A surface that mixes acidic side chains with small nonpolar ones and exposed backbone poses a chemical problem: a binder must cover the greasy parts without stranding polar groups that were content in water. Such was the site on this target, a TNT domain-containing protein from Mycobacterium. Every structure and binding effect described here was computed, and none was measured.

The target sequence was: MIYPDKDDPAKPYAIPGTAHDMTEAEIWALDGTKVDRIGYPGGEWLAPVGTPYEARSLPHTNLDKPYFAYTVNVKAGLPPGWKLEESLAAPWFGHPGGGPQYKIIAPPDDWPKVQDLIDRGFLTRD

The starting design, a helical minibinder of 64 residues, was: MSELEKFLEKLLELAKEGKMSPETKQELRKLFRQRKNFSKKDQKIFKKMEKKILEAMKEKYKKQ

Co-folded model of the target and the binder:
Amino acid sequence: MIYPDKDDPAKPYAIPGTAHDMTEAEIWALDGTKVDRIGYPGGEWLAPVGTPYEARSLPHTNLDKPYFAYTVNVKAGLPPGWKLEESLAAPWFGHPGGGPQYKIIAPPDDWPKVQDLIDRGFLTRD
Amino acid sequence: MSELEKFLEKLLELAKEGKMSPETKQELRKLFRQRKNFSKKDQKIFKKMEKKILEAMKEKYKKQ
């Protein structure tokens, strides 16, 4: 099974040209909405609740992982210098992709995880 | 007034009233994803209205 690779431009996670850093208005439009992840909060990716599995371009082995949903609380803010990157999932694993997704971006020397946003109160587990 | 501007005016009124549901915010997010495909005129309208909607959401939040 061929996997995406952040270091190989021929194997992108996102459809080329669809990634952008979210503006303040875009982040505020997340307030009170729900995002989710298939997997423990040790990764850096989230998607809006309701994104079809096929649109996420995840391997079938992710169906064995736990599912968590979160509510966004914008008042808590992101850690200083952190941002969210929105993109559309590239096609992988026989799936069409195209679903919206969010990646946590941190300055060099920080290793962002969904758990960090939970700990800060930006995400609250449902 | 264009259909985009009419829709954004409705969103602004909802934001001022504190009635932006999560579903309505998701629809606004879909528009953000599509803005590169708008005409240059519509992109300018969207950018202006985005600022108004953001300020309305912040103002309602400050009041609780």
């Amino acid at each position: 099974m061929i996997y995406p690779d952040k270091d190989d431009p021929a194997k992108p996670y996102a459809i080329p040209g669809t990634a952008h850093d979210m503006t303040e208005a875009e982040i505020w439009a997340l307030d009170g909405t729900k995002v989710d992840r298939i997997g423990y909060p040790g990764g850096e990716w989230l998607a809006p609740v309701g994104t079809p599995y096929e649109a996420r371009s995840l391997p079938h082995t992710n169906l064995d992982k736990p599912y968590f949903a979160y509510t966004v609380n914008v008042k808590a803010g992101l850690p200083p210098g952190w941002k969210l990157e929105e993109s559309l999932a590239a096609p992988w694993f026989g799936h069409p992709g195209g679903g919206p997704q969010y990646k946590i971006i941190a300055p060099p020397d920080d290793w962002p995880k969904v758990q960090d946003l939970i700990d800060r109160g930006f995400l609250t587990r449902d | 007034m264009s259909e985009l501007e009419k829709f954004l005016e409705k969103l602004l009124e909802l934001a001022k009233e504190g009635k932006m549901s999560p579903e309505t915010k998701q629809e606004l997010r879909k528009l953000f994803r599509q803005r590169k495909n708008f005409s240059k005129k519509d992109q300018k309208i969207f950018k202006k209205m985005e600022k108004k909607i953001l300020e309305a959401m912040k103002e309602k939040y400050k009041k609780q």

Each design was made from the best so far, the incumbent, and compared with it. All replacements were in the binder, which began with no reliable placement on the target.

Design 1 changed glutamate 50 to methionine and leucine 54 to isoleucine, both in helix 3, where no contacts could yet be assigned. Predicted binding dropped. This variant also lacked a trustworthy pose, so contacts could not explain the decline.

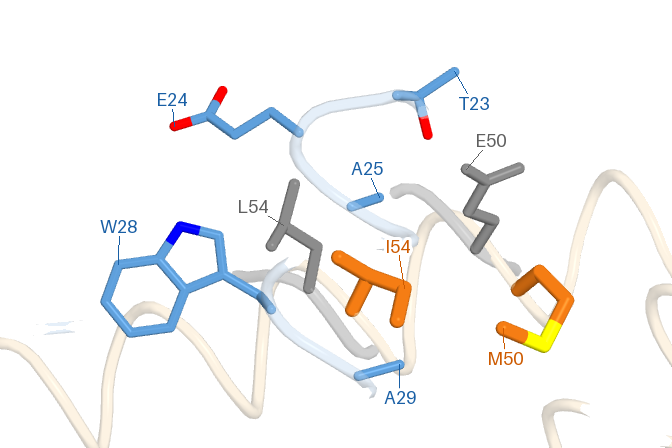
Leucine 54 to isoleucine and glutamate 50 to methionine are shown with target Thr23, Glu24, Ala25, Trp28 and Ala29, with old side chains gray, new ones orange and target residues blue. Here and below, any dashes link polar atoms that lie close in one sampled model; the text goes by what most predictions agree on, which may be fewer bonds.

Design 2 changed lysine 25 to proline in helix 2, along with leucine 54 to glutamine, methionine 57 to glutamate and tyrosine 61 to phenylalanine in helix 3. Per the model, these probably lowered affinity, and the placement stayed uncertain. Proline tends to disrupt helices, but it was only one suspect among four.

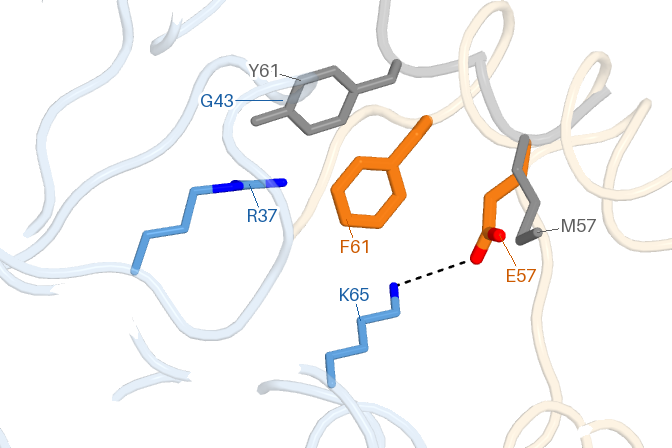
Tyrosine 61 to phenylalanine and methionine 57 to glutamate are shown with target Arg37, Gly43 and Lys65, the old binder laid onto the new pose.

Design 3 changed tyrosine 61 to valine alone. According to the prediction, it bound about as well as the incumbent. With neither version convincingly docked, this said little about the position.

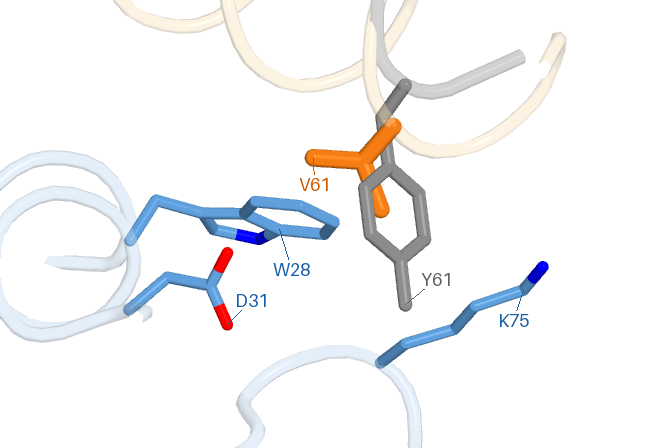
Tyrosine 61 to valine is shown with target Trp28, Asp31 and Lys75.

Design 4 changed proline 22 to leucine and leucine 28 to phenylalanine, both in helix 2 and without known partners. The predicted effect on binding was strongly favorable, and this became the incumbent. A confident pose appeared, with Leu22 against target Gly32 and Thr33, and Phe28 on target Ala25 and Ala29. Such small target residues plausibly left room for larger nonpolar groups to lie close, though neither replacement could be credited separately.

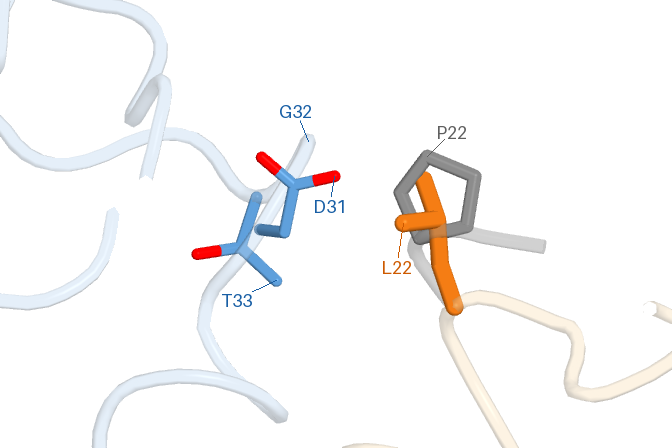
Proline 22 to leucine is shown with target Asp31, Gly32 and Thr33.

Design 5 changed phenylalanine 32 to leucine and leucine 54 to histidine. Phe32 had rested on target Thr23 and Glu26, and Leu54 on target Glu24, Ala25 and Trp28. Computed binding fell sharply, and the pose was no longer reliable. Shrinking one nonpolar contact while making another more polar may have undermined both helices' packing.

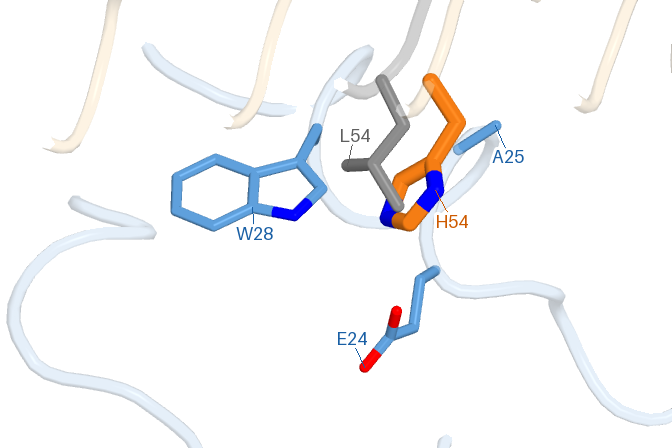
Leucine 54 to histidine is shown with target Glu24, Ala25 and Trp28.

Design 6 changed lysine 25 to arginine, arginine 29 to serine, arginine 33 to lysine and tyrosine 61 to lysine. Lys25 and Arg29 had hydrogen-bonded to the target backbone at Asp31 and Ala29, respectively. Arg33 had formed a salt bridge with target Glu86, and Tyr61 had touched target Trp28 and Lys75. The model suggested a large loss of affinity, with no dependable pose. Several polar contacts were disturbed together, so blame could not be divided.

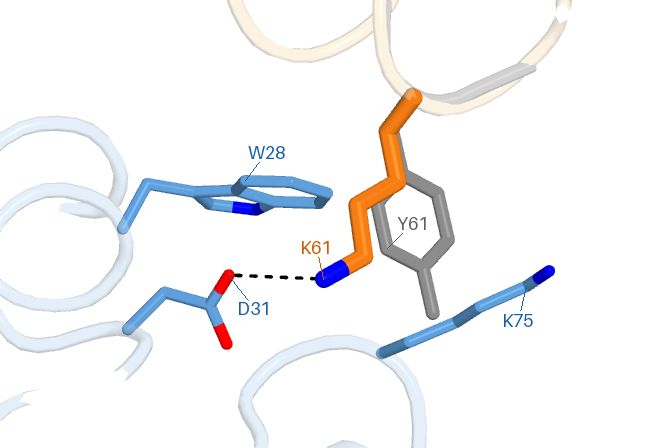
Tyrosine 61 to lysine is shown with target Trp28, Asp31 and Lys75.

Design 7 changed phenylalanine 32 and arginine 35 to tyrosine. Phe32 had lain on target Thr23 and Glu26, while Arg35 only grazed target His20 and Thr23. This variant was predicted to bind worse than the incumbent. Tyr32 kept the old contacts, reached target His20 and hydrogen-bonded to target Thr23, whereas Tyr35 made no lasting contact. The extra bond may not have repaid the cost of taking a hydroxyl out of water, or losing a positive charge near this acidic surface may have hurt.

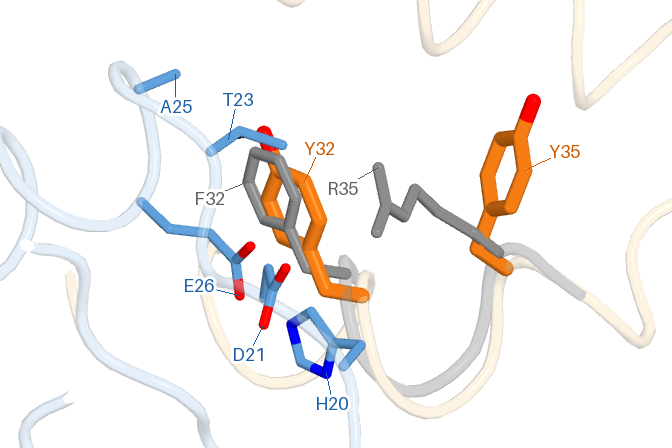
Phenylalanine 32 to tyrosine and arginine 35 to tyrosine are shown with target His20, Asp21, Thr23, Ala25 and Glu26.

Design 8 changed tyrosine 61, which lay against target Trp28 and Lys75, to alanine. The computed effect on binding was favorable, and this became the incumbent. Ala61 still touched both residues, and its backbone hydrogen-bonded to target Lys75. A small side chain perhaps let the helix end settle closer. Valine had made no difference here, but it was tried before there was a defined interface.

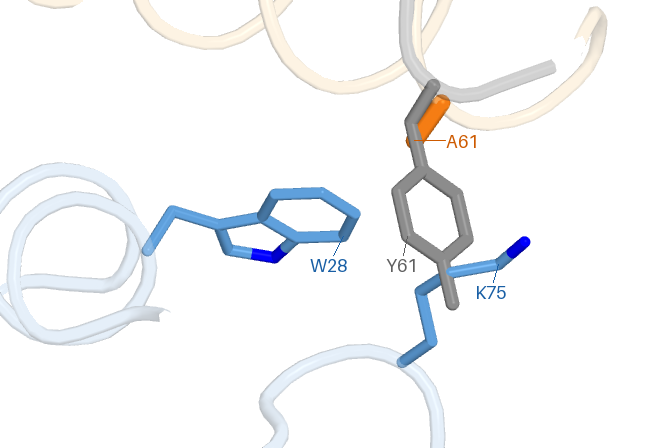
Tyrosine 61 to alanine is shown with target Trp28 and Lys75.

Design 9 changed arginine 33, the salt-bridge partner of target Glu86, to leucine. Predicted binding dropped steeply. Leu33 merely brushed target His20 and Glu86, and binder Ala61 lost touch with target Lys75. This lone replacement suggested that the charge pair was an important anchor, which a shorter, neutral side chain could not supply.

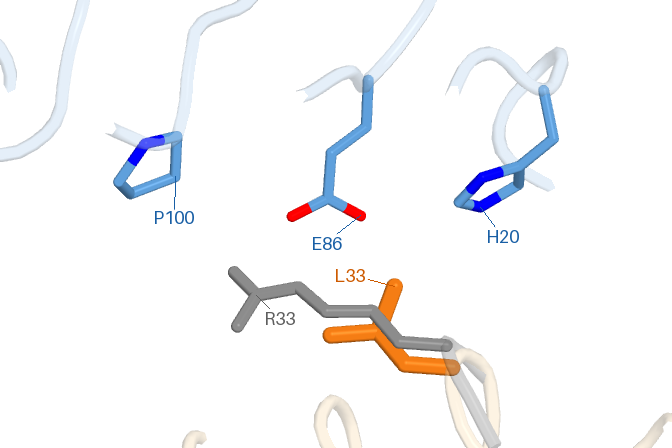
Arginine 33 to leucine is shown with target His20, Glu86 and Pro100.

Design 10 changed phenylalanine 7 to isoleucine in helix 1, glutamine 26 to alanine and glutamine 34 to glutamate in helix 2, and lysine 60 to alanine in helix 3. None had touched the target consistently. Per the model, the set probably boosted affinity, and it became the incumbent. The new residues also stayed off the target, although binder Phe32 gained contact with target Ala25. The benefit may have come through the binder's own fold, since alanine favors helices, but the contacts did not settle this.

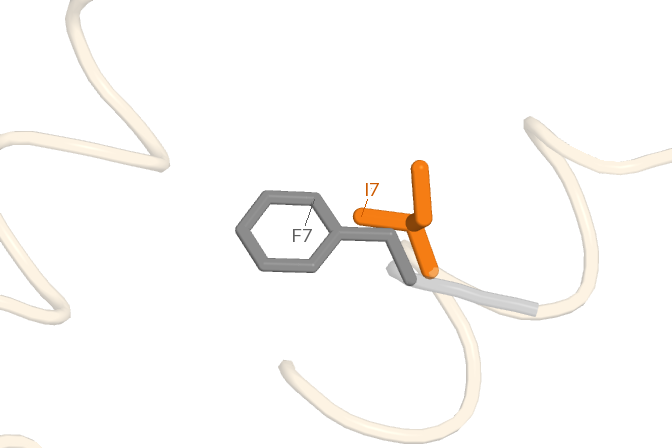
Phenylalanine 7 to isoleucine is shown, with no target residue near enough to draw.

Design 11 changed glutamate 9 to isoleucine in helix 1 and leucine 31 to phenylalanine in helix 2, both away from direct contact. According to the prediction, it bound much as the incumbent did. Neither new side chain engaged the target, which probably explained the indifference.

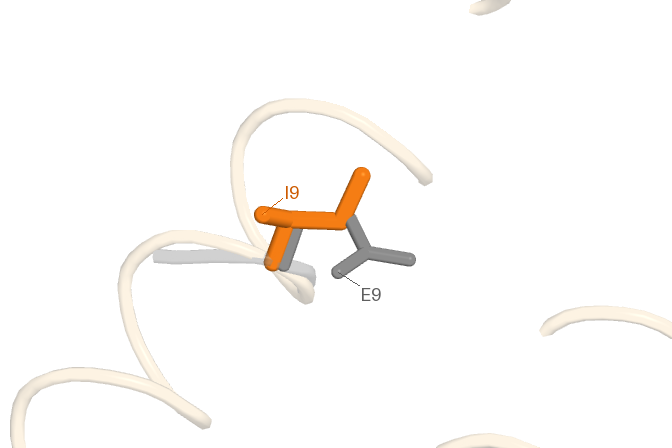
Glutamate 9 to isoleucine is shown, with no target residue within drawing range.

Design 12 changed arginine 35, which skimmed target His20, Asp21, Thr23 and Glu26, to lysine. The predicted effect was neutral, so the incumbent stayed. Lys35 found no steady partner. Binder Phe32 lost target Ala25, binder Arg33 lost its packing on target Glu86, and binder Lys36 lost its hydrogen bond to the backbone of target Gly17. Those contacts were apparently dispensable, unlike the salt bridge to Glu86.

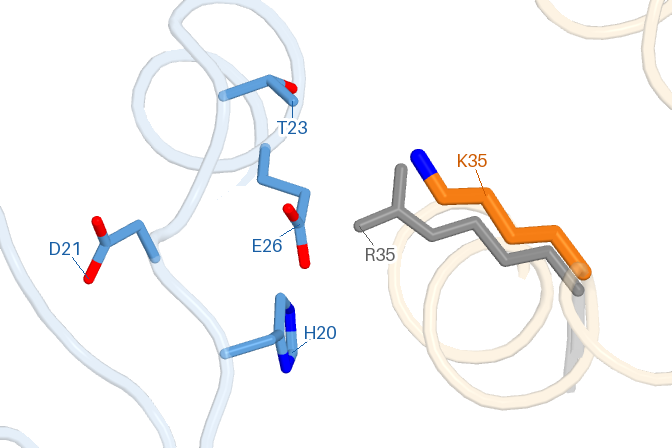
Arginine 35 to lysine is shown with target His20, Asp21, Thr23 and Glu26.

Design 13 changed lysine 25 to arginine, arginine 33 to glutamate, lysine 36 to isoleucine and glutamine 64 to methionine. The first three had bonded to target Asp31, Glu86 and Gly17, respectively, while the terminal Gln64 grazed target Lys75. Modelled binding fell heavily, and no credible pose remained. Glu33 would have faced a like charge on target Glu86, a plausible cause, though it was not isolated.

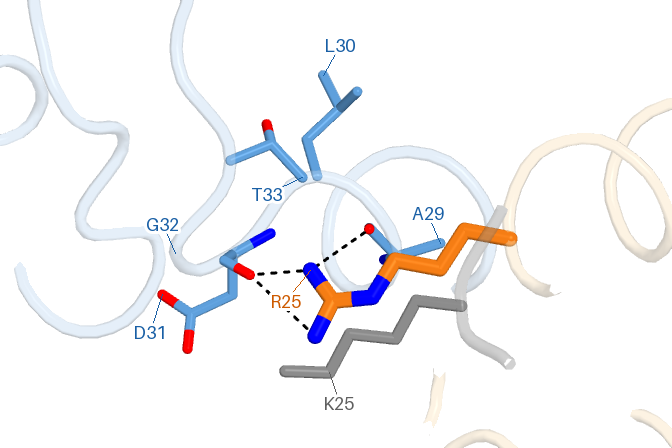
Lysine 25 to arginine is shown with target Ala29, Leu30, Asp31, Gly32 and Thr33.

Design 14 changed leucine 22 to lysine, lysine 25 to alanine, phenylalanine 28 to glycine and lysine 36 to leucine. Leu22 had covered target Gly32 and Thr33, Phe28 had covered target Ala25 and Ala29, and the lysines had bonded to the target backbone. The model indicated much lower affinity and could not place the binder confidently. Helix 2 had probably surrendered too much of its binding face, and glycine may also have loosened it.

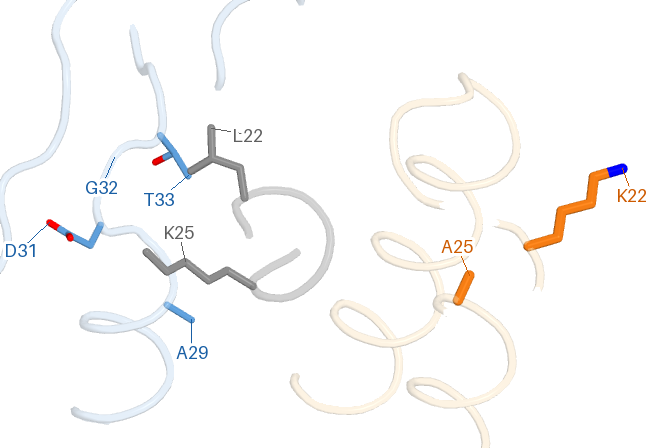
Leucine 22 to lysine and lysine 25 to alanine are shown with target Ala29, Asp31, Gly32 and Thr33, the variant laid onto the earlier design's pose.

Design 15 changed lysine 25 to arginine and glutamate 50 to tyrosine. Lys25 had touched target Ala29 and bonded to the backbone of target Asp31. Glu50 had hydrogen-bonded to target Thr23 and lain against it and target Ala25. The variant was predicted to bind far worse, with its placement uncertain. Either bulkier residue might have crowded a close polar contact. Arg25 had accompanied two earlier steep declines, but was never tested alone.

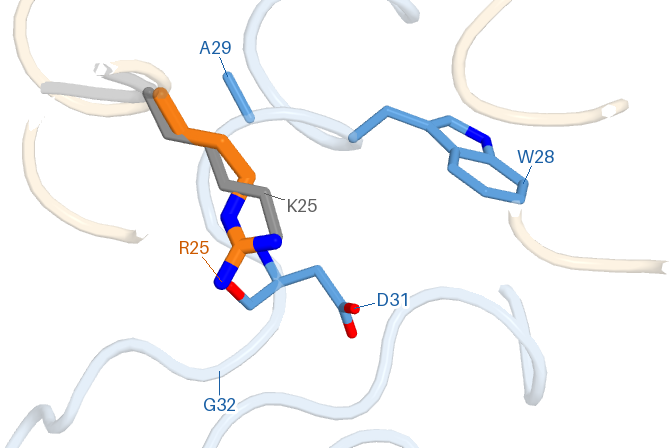
Lysine 25 to arginine is shown with target Trp28, Ala29, Asp31 and Gly32, the variant laid onto the earlier design's pose.

Design 16 changed only leucine 31, which had no regular target partner, to phenylalanine. The computed effect on binding was neutral. Phe31 likewise stayed off the target, and the binder seemed to accommodate the ring.

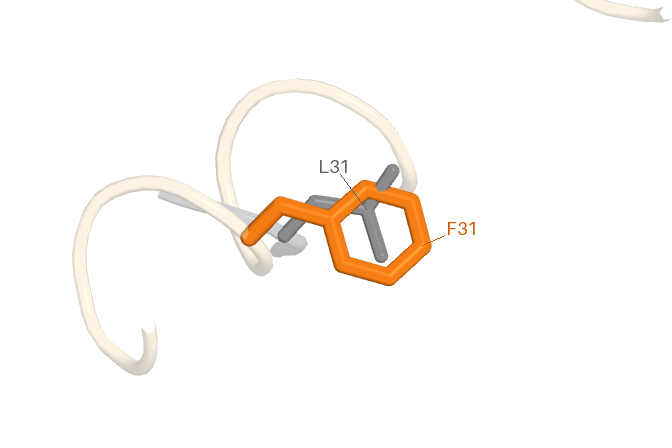
Leucine 31 to phenylalanine is shown, with no target residue close enough to include.

Design 17 changed glutamate 3 to lysine and glutamate 9 to isoleucine, both outside the interface in helix 1. Predicted binding stayed level. Neither new residue reached the target, and binder Phe32 lost target Ala25, again suggesting that this contact mattered little.

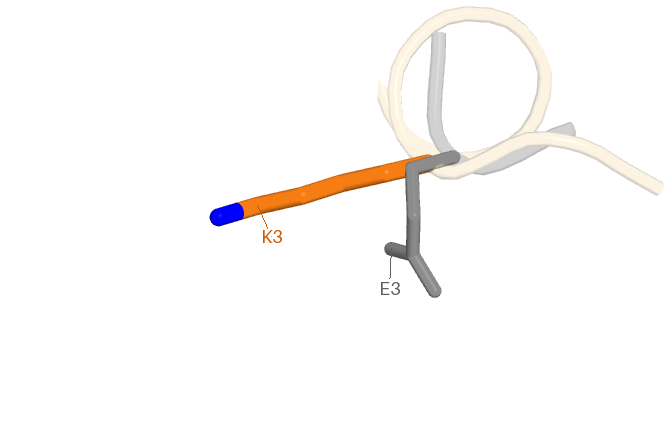
Glutamate 3 to lysine is shown, with no target residue nearby to draw.

Design 18 changed phenylalanine 32 to methionine, arginine 33 to glutamine, leucine 54 to alanine and alanine 61 to leucine. Phe32 had touched target Thr23, Ala25 and Glu26, Arg33 had paired with target Glu86, and Leu54 and Ala61 had both met target Trp28. Per the model, affinity probably fell greatly, and the pose became unreliable. Losing the salt bridge might have sufficed, but the packing of both helices changed too.

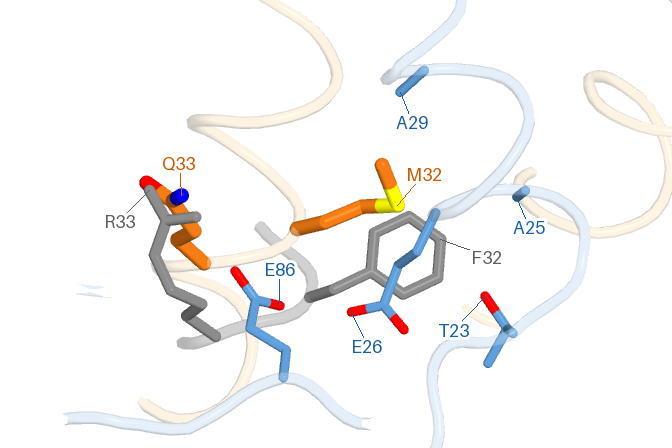
Phenylalanine 32 to methionine and arginine 33 to glutamine are shown with target Thr23, Ala25, Glu26, Ala29 and Glu86.

The best overall was design 10, which had a confident interface and was predicted to bind far better than the start. It carried Leu22 and Phe28 from design 4, Ala61 from design 8, and its own Ile7, Ala26, Glu34 and Ala60.

Its sequence was: MSELEKILEKLLELAKEGKMSLETKAEFRKLFRERKNFSKKDQKIFKKMEKKILEAMKEAAKKQ

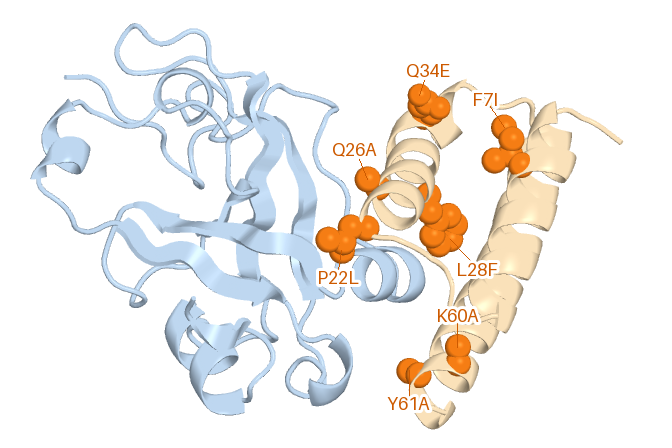
The whole final complex is shown with the target pale blue, the binder pale orange and side chains that differ from the start as orange spheres.

The predictions favored a binder that laid two helices across the target. On helix 2, they favored nonpolar bulk over small target residues: Leu22 on Gly32 and Thr33, Phe28 on Ala25 and Ala29, and Phe32 beside Thr23 and Glu26. On helix 3, they favored surrounding target Trp28 with Leu54, Met57, Lys58 and a small residue at 61, where alanine beat tyrosine.

The clearest polar preference was binder Arg33 opposite target Glu86. The best model also had binder Lys25 and Arg29 bonding to the target backbone, Glu50 to target Thr23, and Lys58 paired with target Glu24, though none was tested singly. Binder positions 3, 9 and 31 tolerated the replacements tried, and 35 accepted lysine. The predictions argued against removing the charge at 33 and, less certainly because those replacements came in groups, against arginine at 25, tyrosine at 32 or 50, and smaller or more polar residues at the nonpolar anchors 22, 28 and 54.